Mutating a Minibinder Against Pseudovibrio SlyX

The starting design was a 94-residue minibinder modelled with its first two helices, and the loop between them, lying along a helical stretch of its target, the protein SlyX from Pseudovibrio. None of these binders was made or assayed; all structures and binding effects are predictions.

Target sequence: MSKSLEERVDELEMHIAHQNETIETLNDVVSNQAQVLDRLVSAMGQMKDHLLDIQDLVEQTPANQKPPHY

Starting binder sequence: SPPSAVDRLKRQFLLGLFLTLLAYDRQIRNTEALIELVKKNPVSKNAKEREKDLKAELKSLKEKRANLAKNVPPDSEEVREVKKEAEEIEAALQ

Structure prediction before any mutation:
């Protein structure tokens, strides 16, 4: 049986509704992942700071040989 | 001299740096794909405003990635090895 015009319009509206749901879902995923990335960068910044502190402490220890100051 | 605890921590930081850069790359690609989907579906809910917000987010992601990339040390065999390890880890998470 060929599809009526009404059936074709109903199918297009359903496709549009699915596309809107997909866009909303992907938008939420993108936003959530951006927040996770911001937290990861902050943690890496803290890690870098701790690394620099530890490196400074090690350089001040008499048993360590360090390169000349440049 | 043998690798110190500091050297191992530096390597871990470098690995985390490459993994985070790869995560930015994935996020940029996902955002670009969503922008294209919104552009191809102009009748979708709030399409014009959503496209504008997504383009602003894309610009912000690219700026953040560029800033993070400044922490990548000069090319060396160790840097290349850690980068390859990060790429292998990221691929395994697919």

Helix 1 of the binder supplied most of the nonpolar contact. Its Leu9, Lys10, Phe13, Leu17 and Thr20 covered the target from Met44 to Leu51, its Tyr24 and Gln27 met the region around target Leu37, and its Leu34 and Leu37 lay against the stretch from target Ile23 to Asn27. In the loop, Asn41 and the backbone of Lys45 formed hydrogen bonds to target Gln19 and Asn20, respectively. From helix 2, Arg50 and Lys64 made salt bridges with target Glu24 and Asp38, and Asn71 hydrogen-bonded to target Lys48.

1. The helix 1 mutations F13Y and T20V were together predicted to stabilize the complex relative to the starting design. Tyr13 kept the phenylalanine's contacts with target Met44, Met47 and Lys48 but gave up Leu51. Val20 rested on target Met44 as threonine had, while binder Leu17 lost touch with that residue. Exchanging threonine's hydroxyl for a methyl may have suited the nonpolar methionine, but the contacts showed no clear gain, and neither mutation was tried alone. This mutant became the working design.

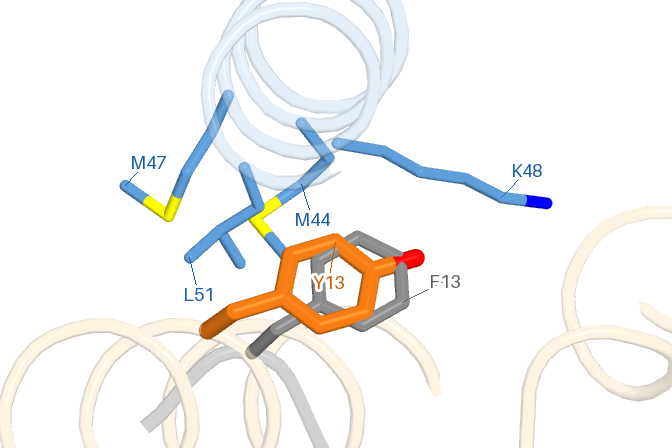
F13Y is shown beside target Met44, Met47, Lys48 and Leu51, with the old side chain in gray, the new one in orange and target residues in blue. Each close-up shows one of several predicted models, with close polar atoms joined by dashes; the text follows the consensus of the predictions, so the two can differ.

2. Combining L37Q in helix 1 with N41D in the loop decreased predicted affinity sharply. Binder Leu37 had covered target Ile23, and Asn41 had both touched and hydrogen-bonded to target Gln19. The mutant could not be placed reliably on the target, so its contacts were unknown. A polar glutamine may have been a poor partner for isoleucine, or the aspartate's charge may have been costly to bury. Neither mutation was kept.

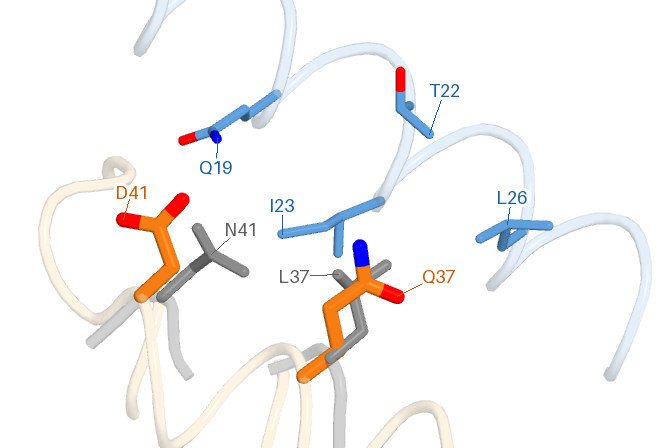
L37Q and N41D appear with target Gln19, Thr22, Ile23 and Leu26.

3. The predicted effect of V43G, in the loop, was neutral. Val43 had leaned on target Ile16, whereas glycine, lacking a side chain, made no lasting contact. The hydrogen bond from the binder's Lys45 backbone to target Asn20 also disappeared, suggesting that these interactions at the end of the site contributed little. The working design retained valine.

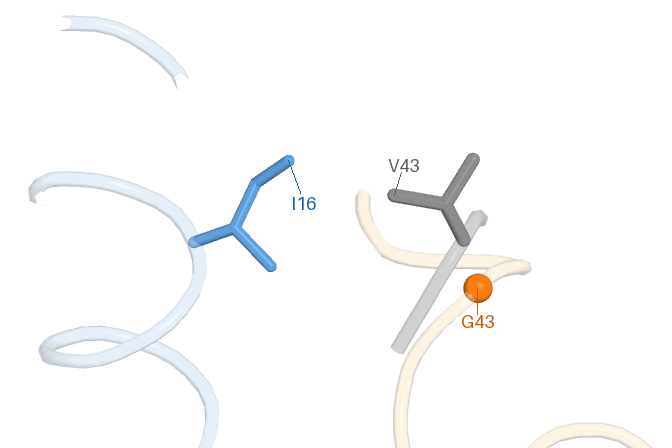
V43G is shown near target Ile16.

4. With E57L in helix 2, the binder was predicted to bind more tightly. Glu57 had only grazed target Ala34; Leu57 lightly touched both Ala34 and Val30, and binder Gln27 gained contact with target Gln33. Since direct contact stayed slight, the benefit may have come from removing a charge beside a nonpolar patch, or from leucine's strong preference for helices. E57L was carried forward.

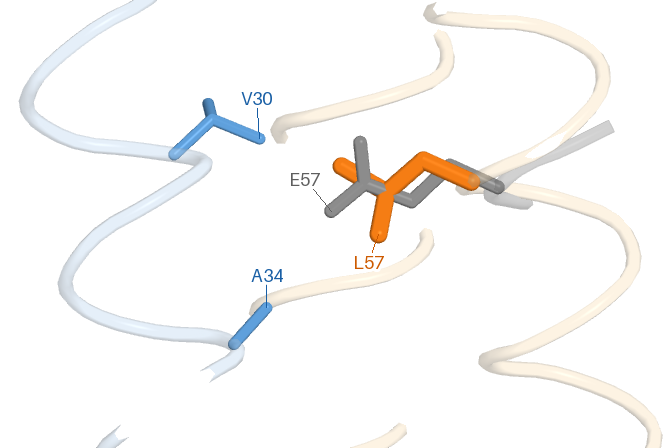
E57L is drawn with target Val30 and Ala34.

5. N71Q, also in helix 2, left predicted affinity about the same. Asn71 had formed a hydrogen bond with target Lys48, but glutamine, with the same amide on a longer arm, merely brushed it. Binder Val20 also lost contact with target Leu40. Hydrogen bonds to a flexible lysine compete with water, which may explain why this one seemed dispensable. Asparagine was retained.

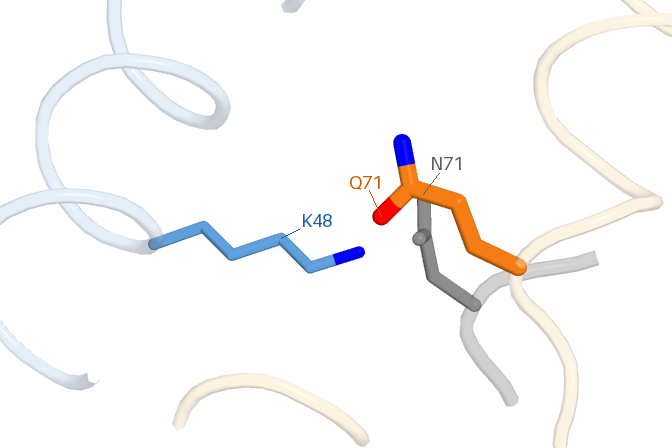
N71Q is shown next to target Lys48.

6. The helix 1 pair L34H and L37W was predicted to destabilize the complex greatly. Binder Leu34 had rested against target Leu26, Asn27 and Val30, and histidine lost the Asn27 contact. Trp37 kept the leucine's contact with target Ile23 and added Thr22. Elsewhere, binder Gln27 gained a hydrogen bond to target Gln33 and binder Arg50 gained packing and a salt bridge with target Glu24, while the loop's backbone bond to target Asn20 was lost. Added contacts thus did not ensure a better fit. The rigid rings probably matched this surface less well than the leucines, though their separate effects were unknown. Both were discarded.

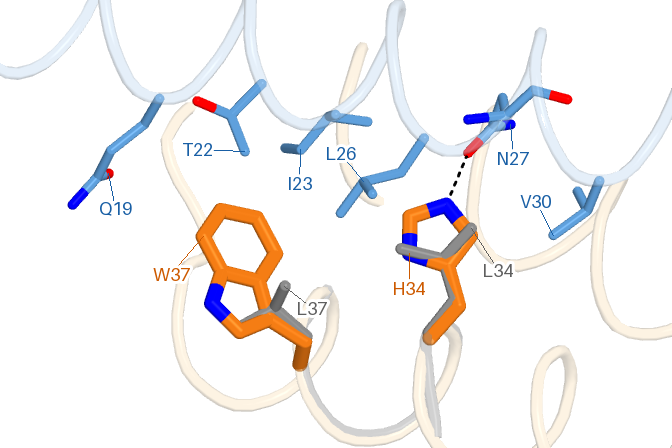
L34H and L37W are shown along the target from Gln19 to Val30, including Ile23 and Leu26, with the old binder superimposed on the new pose.

7. The R50K mutant was predicted to bind about as tightly as the working design. Arg50, in helix 2, had been lying against target Ile23 and Asn27; lysine instead formed a salt bridge with target Glu24. The positive charge was conserved, and packing was apparently traded for an ion pair of similar worth. Arginine stayed.

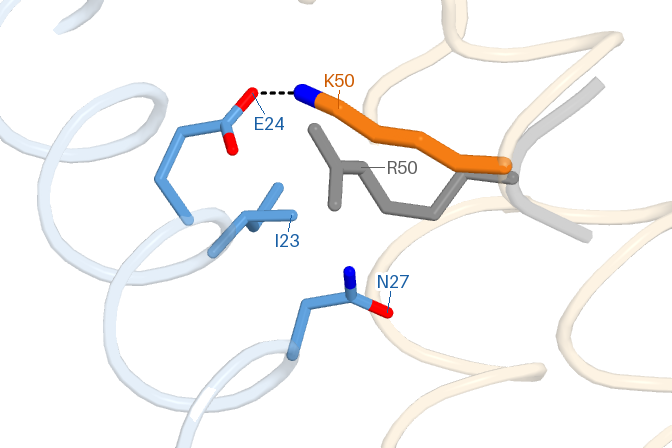
R50K appears with target Ile23, Glu24 and Asn27.

8. L34K had a strongly negative predicted effect. The binder's leucine had been nestled against target Leu26, Asn27 and Val30, and no dependable bound arrangement emerged with lysine in its place. A likely cause was the cost of stripping water from a charged group on this largely nonpolar patch. Together with mutant 6, this suggested that position 34 was poorly suited to polar side chains. The mutation was rejected.

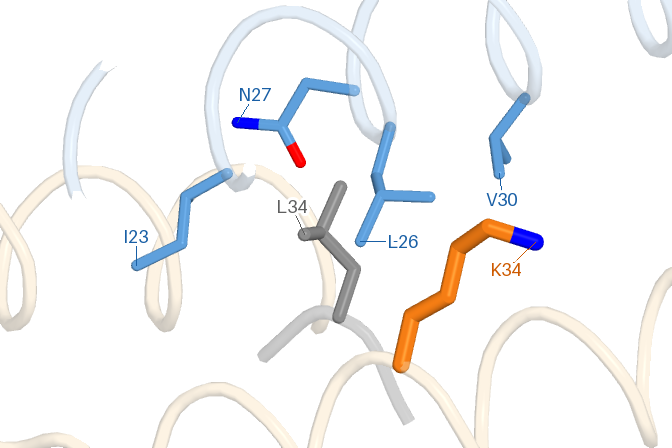
L34K is shown among target Ile23, Leu26, Asn27 and Val30.

9. With V20R in helix 1, the binder was predicted to bind far more weakly. Val20 had been in contact with target Leu40, within a hydrophobic stretch that also includes Val41 and Met44. The mutant's placement was too uncertain to assign contacts. Both threonine and valine had been accommodated here, so arginine's length, its charge or both were the probable difficulty. Valine was kept.

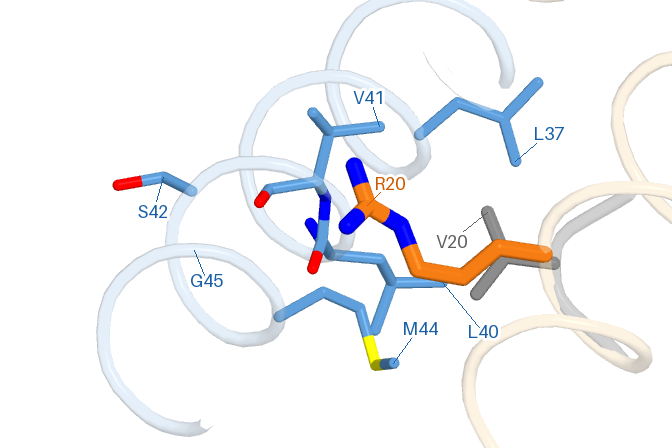
V20R is overlaid on the earlier design's pose, beside target Leu37, Leu40, Val41, Ser42, Met44 and Gly45.

10. Introducing Q27I and T31I into helix 1 made little difference to predicted affinity. Ile27 preserved the contacts with target Gln33 and Leu37 but could not make glutamine's hydrogen bond to the backbone of target Val30. Ile31 settled against that valine, which Thr31 had only skimmed, and binder Leu61 gained contact with target Ala34. The extra nonpolar packing may have offset a cost elsewhere, but the two effects could not be separated. The pair was not adopted.

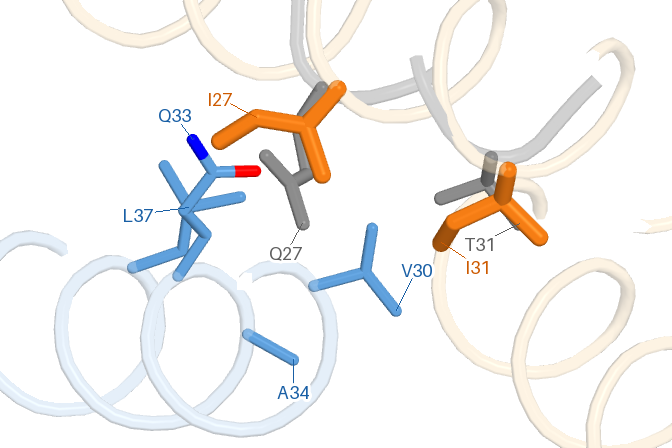
Q27I and T31I are drawn with target Val30, Gln33, Ala34 and Leu37.

11. Q27T increased predicted affinity. Like isoleucine, threonine stayed against target Gln33 and Leu37 and gave up the hydrogen bond to the target's Val30 backbone, while binder Leu61 again reached target Ala34. This time, binder Asn30 also formed a hydrogen bond to target Gln33. The smaller side chain may have let neighboring residues settle more favorably on the target, although the comparison with isoleucine was clouded by the accompanying T31I. Q27T joined the working design.

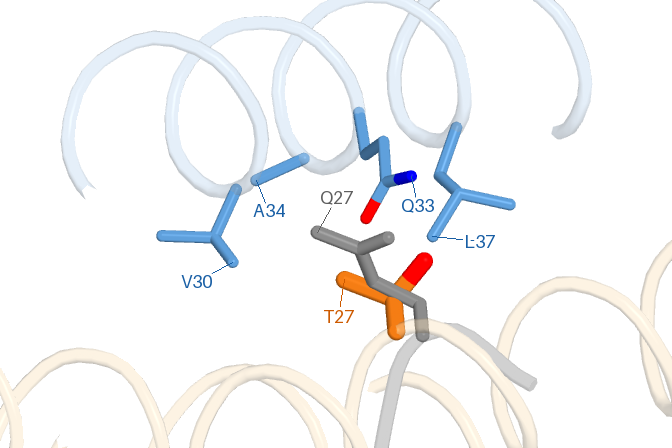
Q27T is shown beside target Val30, Gln33, Ala34 and Leu37.

12. The loop mutation S44V was predicted neither to stabilize nor to destabilize the complex appreciably. Ser44 had made only glancing contact with target Asn20 and Ile23, whereas valine pressed against both and against Gln19. The contacts did not explain why this fuller packing brought no benefit. The working design kept serine.

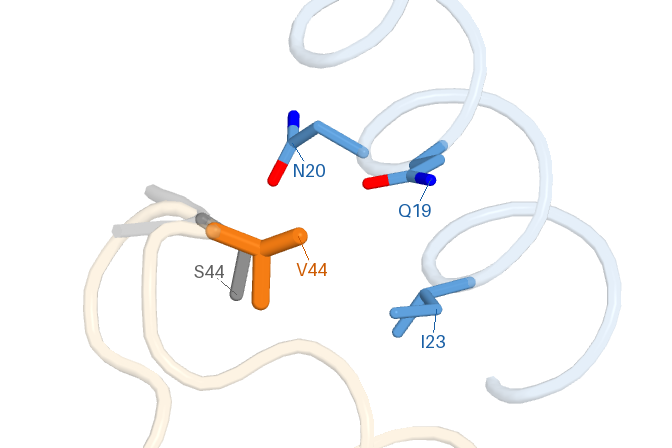
S44V appears with target Gln19, Asn20 and Ile23.

13. For L34V, the predicted effect was roughly neutral. In the working design, Leu34 now touched target Ile23, Leu26 and Asn27; the shorter valine reached only Leu26. Meanwhile, binder Asn41 gained contact with target Ile23, and binder Leu57 with target Val30, perhaps compensating. Set against the lysine and histidine mutants, this suggested that aliphatic character mattered more here than exact size. Leucine was retained.

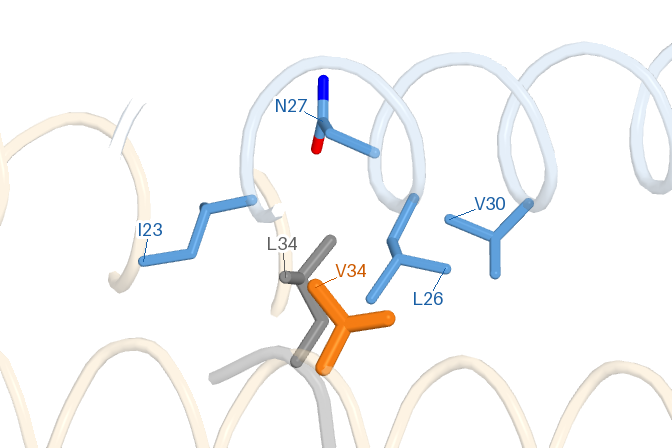
L34V is shown among target Ile23, Leu26, Asn27 and Val30.

14. N71Q, repeated now that the working design contained Thr27, again left predicted affinity essentially unchanged. The hydrogen bond to target Lys48 gave way to a faint contact, and binder Tyr13 lost touch with target Met47. The same outcome in two backgrounds strengthened the inference that this bond added little. The mutation was set aside.

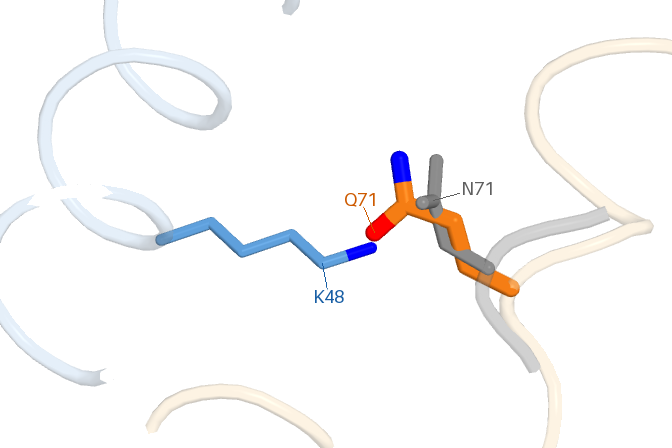
N71Q is drawn beside target Lys48.

15. The loop mutant K45P was predicted to bind with about the same strength as the working design. Lys45 had hydrogen-bonded to target Asn20 through its backbone. Proline, which restricts the backbone and has no amide hydrogen to donate, made no persistent contact with the target. As in mutant 3, the bond appeared expendable. Lysine remained.

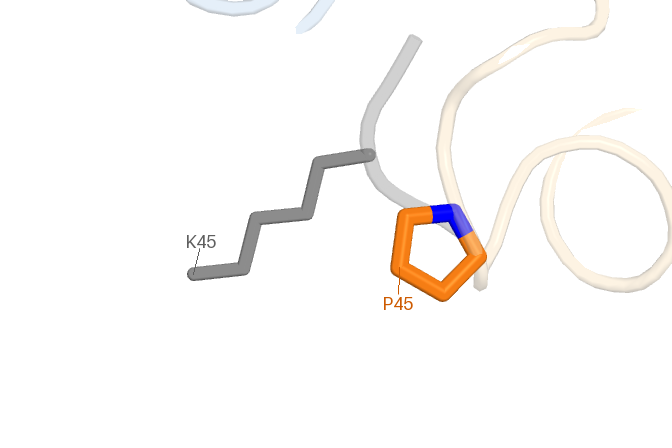
K45P is shown with the old binder superimposed on the new pose and no target residue near enough to draw.

16. K10Y, early in helix 1, had no appreciable predicted effect. Lys10 had lain against target Leu51, presumably through the hydrocarbon part of its side chain, while tyrosine scarcely reached that leucine. The aromatic ring apparently found no useful surface at this end of the site, and it was not carried forward.

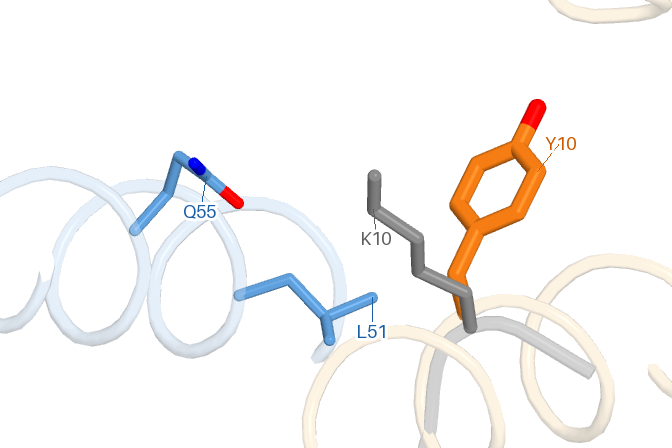
K10Y appears near target Leu51 and Gln55.

17. Predicted affinity held steady with A5I, near the start of helix 1. Neither alanine nor isoleucine engaged the target consistently. Nearby, binder Val6 gained contact with target Val58, and binder Leu9 with target Ile54, but these additions at the fringe of the interface seemed to count for little. Alanine was kept.

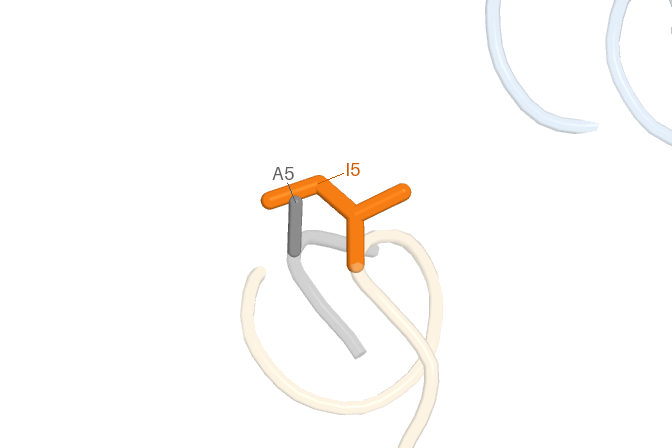
A5I is shown with no target residue close enough to be included.

18. Combining the loop mutations S44V and K45P gave a neutral predicted effect, as each had alone. Val44 firmed up serine's light contacts with target Asn20 and Ile23, and Pro45 rested against Asn20 in place of the backbone hydrogen bond. This part of the loop appeared able to meet the target in several nearly equivalent ways. Neither mutation was adopted.

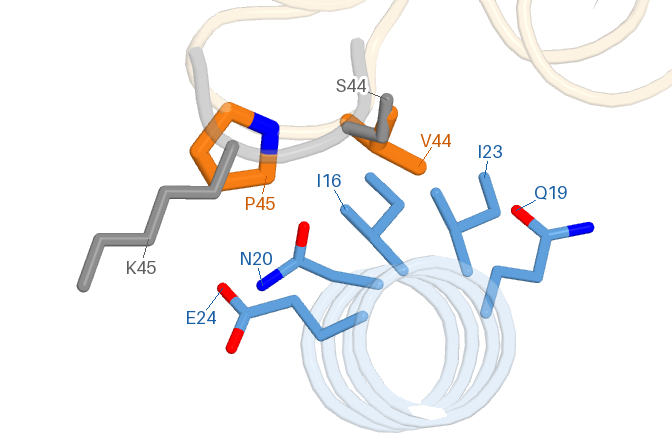
S44V and K45P are drawn with target Ile16, Gln19, Asn20, Ile23 and Glu24.

19. A23K in helix 1, together with N71Q in helix 2, left the predicted stability of the complex much as it was. Binder Ala23 had hardly reached target Leu37, whereas lysine stretched across target Val36, Leu37 and Leu40. Gln71 once more replaced the hydrogen bond to target Lys48 with a marginal contact. Since N71Q alone had been neutral, A23K probably was too, perhaps because lysine could lay its methylene groups on the patch while keeping its charge in water. The working design was left unchanged.

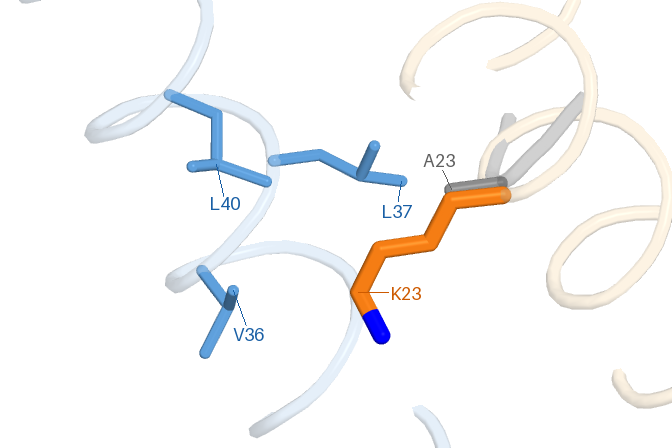
A23K is shown beside target Val36, Leu37 and Leu40.

The best design overall was mutant 11, which carried F13Y, T20V, Q27T and E57L. It was predicted to bind far more tightly than the starting design, and its interface was modelled with confidence.

Final binder sequence: SPPSAVDRLKRQYLLGLFLVLLAYDRTIRNTEALIELVKKNPVSKNAKEREKDLKALLKSLKEKRANLAKNVPPDSEEVREVKKEAEEIEAALQ

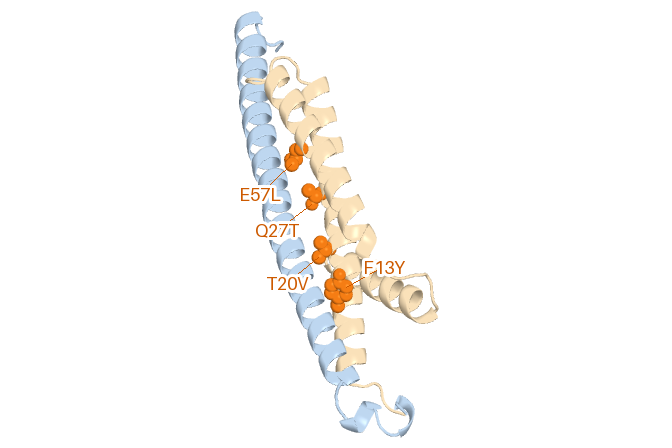
The whole final complex is shown with the target in pale blue, the binder in pale orange and the side chains that differ from the start as orange spheres.

For this target, the predictions favored a binder that covered the long, mostly hydrophobic stripe from target Ile23 to Leu51. On binder helix 1, that meant an aromatic residue at position 13 against target Met44, Met47 and Lys48, a small uncharged residue such as valine at 20 against target Leu40 and Met44, and a compact threonine at 27 against target Gln33 and Leu37. Binder position 34 suited leucine or valine against target Leu26. Binder Leu37 and Asn41, facing target Ile23 and Gln19, seemed worth preserving, though they were changed only in double mutants. On helix 2, leucine was preferred to glutamate at 57, beside target Val30 and Ala34. Binder Tyr24, Leu61 and Leu68 added packing, and Asn30 and Lys64 paired with target Gln33 and Asp38, but these positions were never varied.

The predictions argued against long, charged side chains at binder positions 20 and 34, and against the paired substitutions that put rings at 34 and 37 or glutamine and aspartate at 37 and 41. They were largely indifferent to the changes tried near the binder's amino terminus, at loop positions 43 to 45, and at Arg50 and Asn71. What they favored most consistently was modestly sized, uncharged side chains facing the middle of the target's hydrophobic stripe.